The binder covers a lysine-rich surface of an ACB domain-containing protein from leotiomyceta, where helices bearing aromatic and aliphatic side chains meet a loop and the C-terminal tail. All structures here are predictions, and effects on binding are computed from them, not measured.

Target sequence: MSAPESPEFSKALVEVKQLTKKPSNDDLLRLYALFKIGKGFEFKKSDEPSRFSFEARAKWKAWEAAYEEEGITDPAEAQKKYVELVEELKVKYEFDANKTPE

Starting binder sequence: DEEVIFTRKQLADKFRNLALDIFFEGEEETNPVARQIWDLWQAIGDAAQAKGMTFNEYMEIVSDATFERVLRLVNEYLRLQRERAAAAQ

Backbone model:
Amino acid sequence: MSAPESPEFSKALVEVKQLTKKPSNDDLLRLYALFKIGKGFEFKKSDEPSRFSFEARAKWKAWEAAYEEEGITDPAEAQKKYVELVEELKVKYEFDANKTPE
Amino acid sequence: DEEVIFTRKQLADKFRNLALDIFFEGEEETNPVARQIWDLWQAIGDAAQAKGMTFNEYMEIVSDATFERVLRLVNEYLRLQRERAAAAQ
Repeated sequence: MSAPESPEFSKALVEVKQLTKKPSNDDLLRLYALFKIGKGFEFKKSDEPSRFSFEARAKWKAWEAAYEEEGITDPAEAQKKYVELVEELKVKYEFDANKTPE
Repeated sequence: DEEVIFTRKQLADKFRNLALDIFFEGEEETNPVARQIWDLWQAIGDAAQAKGMTFNEYMEIVSDATFERVLRLVNEYLRLQRERAAAAQ
């Protein structure tokens, strides 16, 4: 599943690997939700994970909240919001452009 | 299989990159080595944050045993990736 990626989104996907501190679980889940929508994955075709898969459920619930509750359904909008979030996280968690993102 | 040798800085960077790739792709749900990488990265990251340190700073002071555990997981994961790439040919 994929959608065309803006240059800004492509850059942000690299920059998340250049944060110097570990983001909180909430920030990681938000990034995940916007990533899924921004990449063009279809929430409506997803299956809710088993109740025993706590982390997978947390990811799915974050995706559901962004898609259903916030109404972020357009990949381009999600890509823009992902870029905005990464810019915020660069300040919150510090950023080093020299870190290897491979 | 050839083992990759990492400095602590190189290992910290590689480990973070793998953990994040694993997280976004969901590989921790299907690959036990990926699960261990994700879980350990979170544990080390939480410990670093509790000390007010960056991840890389903290990796410089972890015990040799912790360093070796991270190194072994990274090398095992990279070996598995190479085997999968070869099998997919």

Each round edits the template, the best binder so far, and is compared with it.

## Round 1

The edits are L20Y, F23I, F24M and R35P. In helix 1, L20 rests on target K17, F23 on target L28, Y32 and K59, and F24 on target L31, Y32 and F35. R35, in helix 2, pairs with target E55.

The set is predicted to strongly destabilize the complex, and no reliable pose emerges. Lost aromatic packing and a proline inside a helix are both plausible causes.

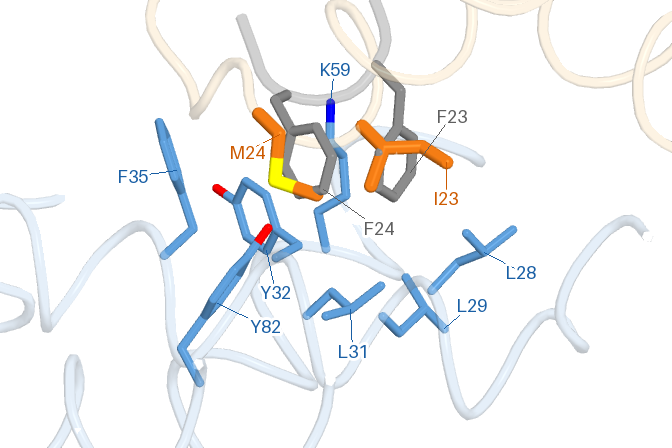
F24M and F23I near target Y32 and F35, with old side chains gray, new ones orange and target residues blue. Here and below, any dashes link polar atoms that lie close in one sampled model; the text counts only contacts that most of the models share.

## Round 2

F23I returns with Q42R and M53K. Q42, in helix 2, lies against target K22, while loop residue M53 has no lasting contact.

Marked destabilization is predicted. R42 forms a salt bridge with target E55, and K53 stays unengaged. I23 keeps the backbone hydrogen bond to target K59 but loses target L28 and Y32, suggesting that it cannot span the ring's footprint.

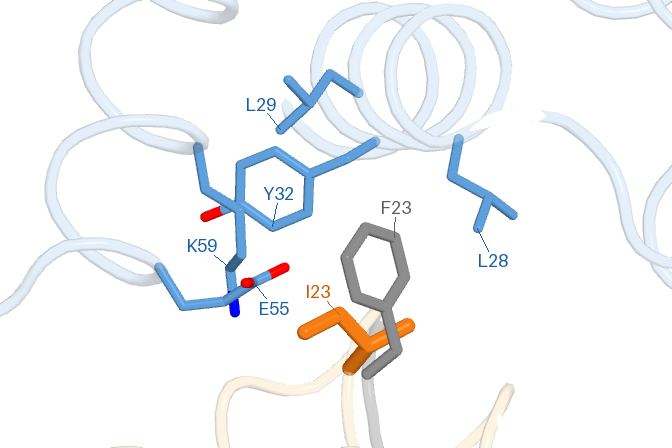
F23I beside target L28, Y32 and K59.

## Round 3

F23L is combined with Q42S and T54S, the latter at a loop residue touching target T20 and K21.

These edits are predicted to destabilize the complex substantially. L23 holds target L28 and K59 but misses Y32, and both serines only graze their former partners. Smaller side chains probably leave the interface underpacked.

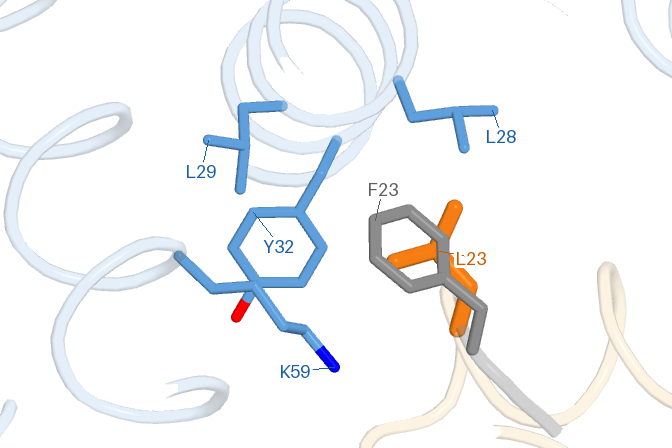
F23L beside target L28, Y32 and K59.

## Round 4

The edits are R16K, Q42R and F55L. R16, in helix 1, hydrogen-bonds to the backbone of target K17 and T100. F55, in helix 3, shares a backbone hydrogen bond with target T20.

Predicted stability is essentially unchanged, so the template stays. K16 trades target T100 for the L19 backbone, L55 scarcely reaches target T20, and R42 again pairs with target E55. Since Q42R is tolerated here, F23I becomes the likelier cause in round 2.

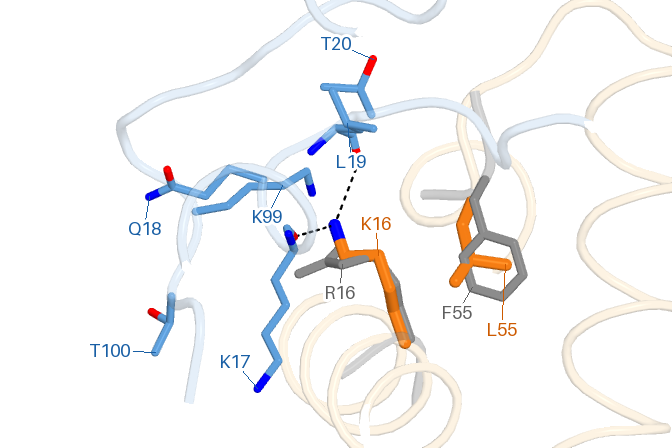
R16K and F55L near target K17, L19, T20 and T100.

## Round 5

Q42M, Q49N and L80Q are tested together. In helix 2, Q42 lies on target K22 and Q49 grazes it. L80, in helix 4, has no stable contact.

The trio is predicted to stabilize the complex and is carried into the template. M42 packs against both target K22 and L28, and N49 hydrogen-bonds to the target K22 backbone. Binder W38 exchanges its hydrogen bond to target E55 for packing on target L28. Added nonpolar contact and the new backbone bond may both contribute.

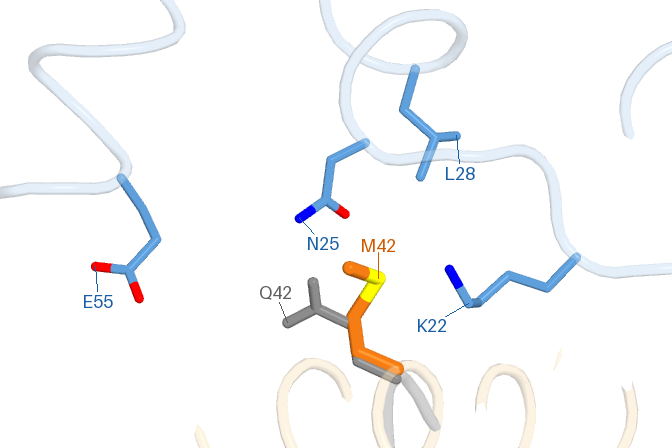
Q42M among target K22, N25 and L28.

## Round 6

The edits are F24V, E29Q, D46Y and N49Y. F24 sits against target L31, Y32 and F35, and loop residue E29 against target A56. D46, in helix 2, salt-bridges target K22, whose backbone N49 contacts.

The prediction is severe destabilization, with no dependable pose. Valine may be too small for the aromatic site, and two tyrosines may crowd target K22.

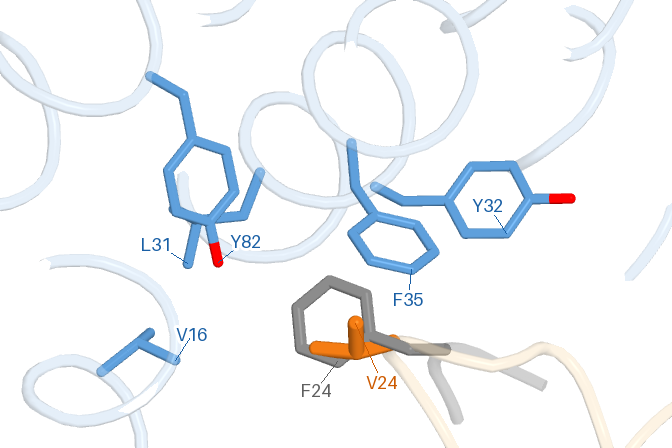
F24V near target L31, Y32 and F35.

## Round 7

W41E, M42D, G45H and N49E rework helix 2. W41 and M42 pack on target K22, G45 skims it, and N49 bonds to its backbone.

The complex is predicted to be about as stable as before, and the template is retained. E41 and D42 both salt-bridge target K22, H45 packs against it, and E49 disengages. Charge pairing apparently offsets the lost backbone bond and packing on target L28.

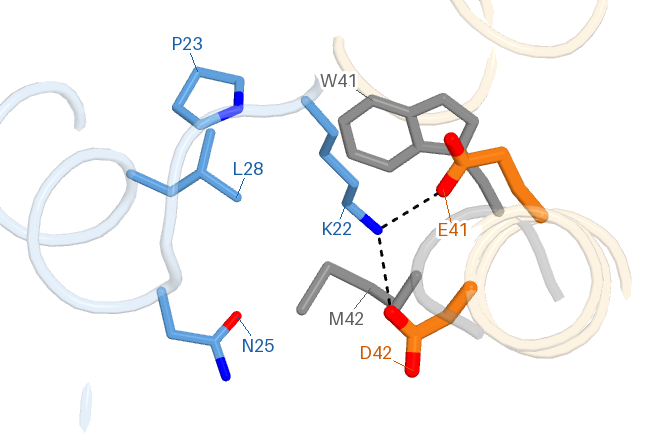
M42D and W41E around target K22 and L28.

## Round 8

R35K and G45D alter the residues facing target E55 and K22, respectively. N56W replaces a helix 3 residue that hydrogen-bonds to target K99.

Together they are predicted to greatly destabilize the complex. K35 keeps the salt bridge, D45 packs on target K22, and W56 lies against target T20 and K99. Binder D13 loses its salt bridge to target K99, perhaps because the indole displaces that lysine.

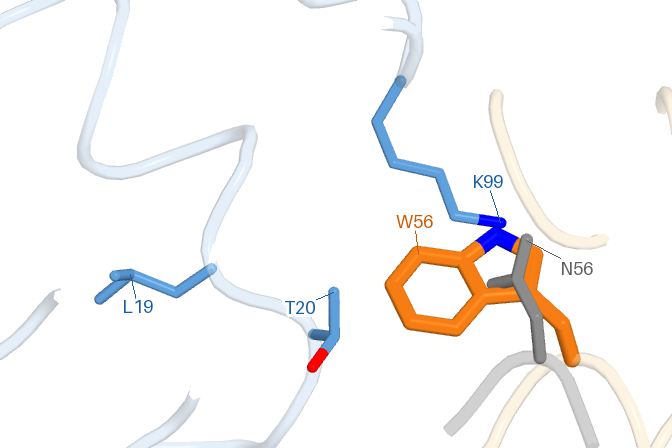
N56W near target T20 and K99.

## Round 9

The edits are D21L, E29R, F55R and N56Y. D21, in helix 1, pairs with target K17. E29, F55 and N56 contact target A56, T20 and K99, respectively.

Strong destabilization is predicted, and the binder finds no trustworthy placement. Removing two acids and adding two arginines probably suits this lysine-rich surface poorly.

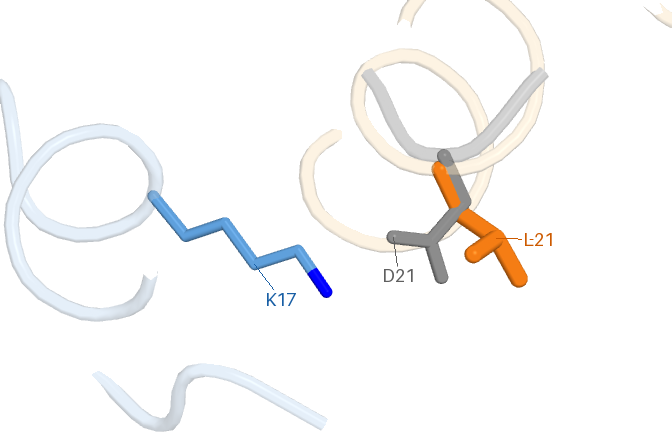
D21L near target K17, with the variant superimposed on the earlier design's pose.

## Round 10

L20M and E29T change the residues on target K17 and A56. D46M and N49W change two partners of target K22.

This combination is predicted to destabilize the complex sharply. With no credible pose, the cause is uncertain, although both polar links to target K22 lose their side chains, as in round 6.

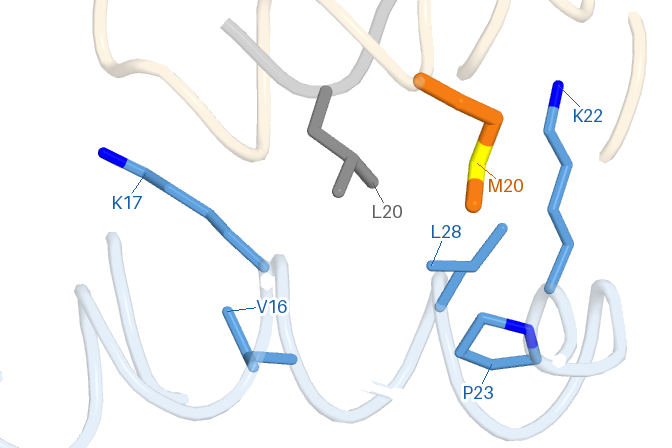
L20M near target V16, K17 and L28.

## Round 11

The edits are I5G, F15L, E28D and D39K. I5 and F15 have no persistent target contact. Loop residue E28 pairs with target K59, while D39, in helix 2, sits near the like charge of target E55.

The set is predicted to stabilize the complex and becomes the template. K39 salt-bridges target E55, D28 keeps target K59, and binder E29 now pairs with that lysine too. Turning repulsion into attraction is the most evident explanation, though D39K is not tested alone.

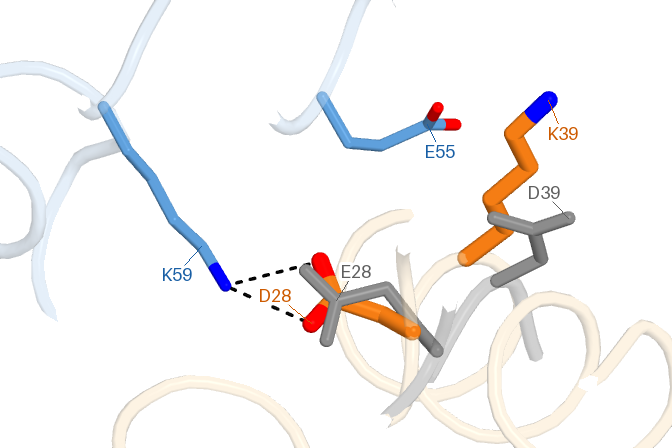
E28D and D39K with target E55 and K59.

## Round 12

L20A, K39R and N49L replace residues that contact target K17, E55 and the K22 backbone, respectively.

A large destabilization is predicted. A20 still touches target K17, but R39 hardly reaches target E55, and L49 packs on target K21 and K22 without a hydrogen bond. The D13 bridge to target K99 also disappears. These polar losses probably add up.

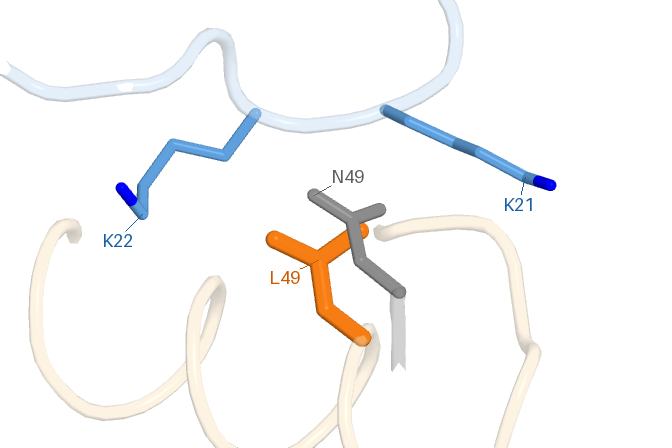
N49L beside target K21 and K22.

## Round 13

The edits are N17G, E29Y and N49E. N17, in helix 1, bonds to the target T100 backbone and packs on target P101 and E102. E29 pairs with target K59, and N49 bonds to target K22.

They are predicted to heavily destabilize the complex. G17 releases the tail, E49 only brushes target K21, and Y29 packs on target E55 and A56. Both salt bridges to target K59 vanish. Because N49E is tolerated within round 7, the other edits are stronger suspects.

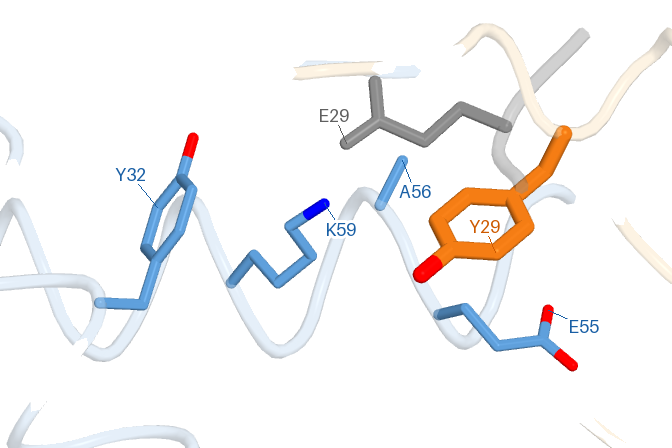
E29Y near target E55, A56 and K59.

## Round 14

D21Y and D46K replace the acids paired with target K17 and K22. F23W enlarges the ring lying on target L28, L29, Y32 and K59.

The predicted complex is much less stable. Y21 has no steady partner, and K46 makes only glancing contact with target K22. W23 gains a hydrogen bond to the target L28 backbone but loses target Y32. The broken salt bridges could explain the result as readily as the larger ring.

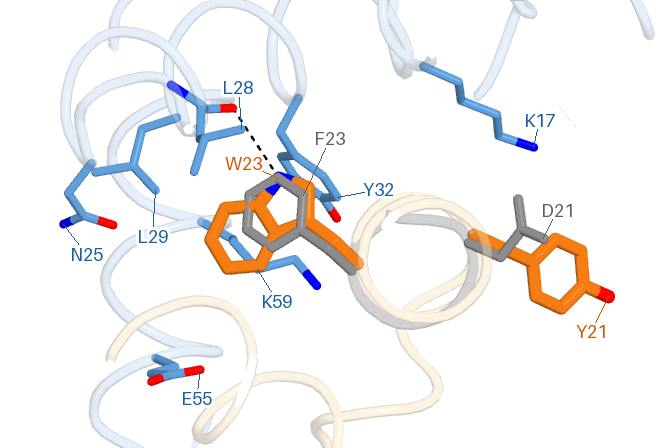
F23W and D21Y near target K17, L28 and Y32.

## Round 15

The edits are N17D, D21F, F24Q and E29D. The old residues engage, in order, the target's tail, K17, the L31/Y32/F35 patch, and A56 with K59.

Pronounced destabilization is predicted. D17 pairs with target K99 instead of holding T100, F21 is unengaged, and D29 keeps target K59. Q24 touches target F35 and hydrogen-bonds to target Y82 but loses L31 and Y32. The new polar contacts seemingly cannot repay these losses.

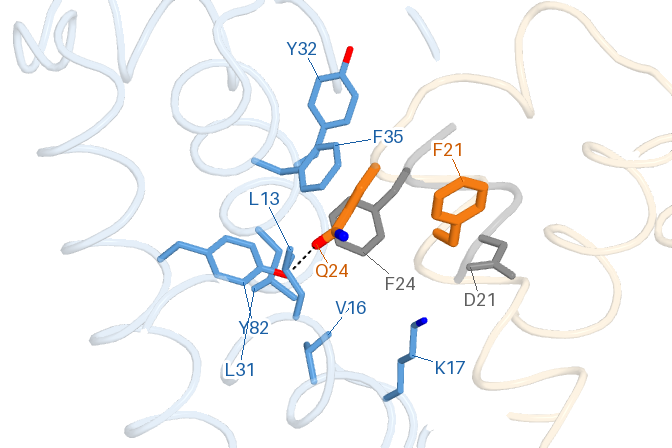
F24Q and D21F near target K17, F35 and Y82.

## Round 16

R16D, L20M, W38Y and N49E are combined. R16 bonds to the backbone of target K17 and T100, while L20, W38 and N49 contact target K17, L28 and K22, respectively.

The edits are predicted to destabilize the complex considerably. D16 pairs with target K99 as binder D13 loses that bridge. M20 extends to target V16 and L28, Y38 leaves target L28, and E49 disengages. Losing the backbone bonds at position 16, where lysine keeps some, may outweigh the added packing.

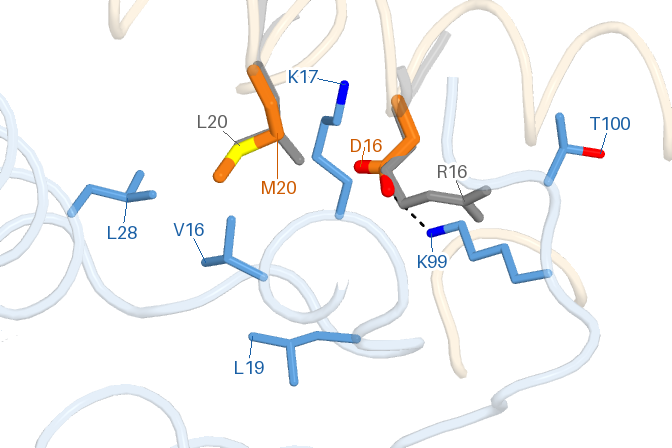
R16D and L20M near target V16, K17 and K99.

## What the predictions favor

The best design comes from round 11 and carries I5G, F15L, E28D, D39K, Q42M, Q49N and L80Q. It is predicted to form a far more stable complex than the starting binder, with a confidently modelled interface.

Final binder sequence: DEEVGFTRKQLADKLRNLALDIFFEGEDETNPVARQIWKLWMAIGDAANAKGMTFNEYMEIVSDATFERVLRLVNEYLRQQRERAAAAQ

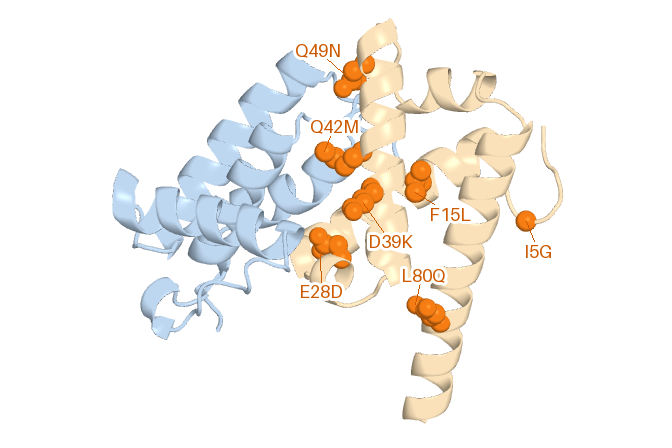
The final complex, with the target pale blue, the binder pale orange and side chains that differ from the start as orange spheres.

Since edits always come in groups, each preference is an inference. The predictions favor phenylalanines at binder positions 23 and 24, covering the target's nonpolar patch from L28 to F35. Every set replacing either one fares much worse.

Around this core, they favor complementary charges: D13 for target K99, D21 for target K17, D46 for target K22, acids at 28 and 29 for target K59, and lysine at 39 for target E55. Target backbone contacts suit arginine or lysine at 16 and asparagine at 17 and 49, though the last can be traded away. W38, W41 and M42 provide packing around target K22 and L28, with acids at 41 and 42 a roughly equivalent option in one combination.

The predictions disfavor stripping acids that face target lysines, leaving an acid at 39 beside target E55, shrinking the central aromatics, and placing bulky rings at 56 near target K99.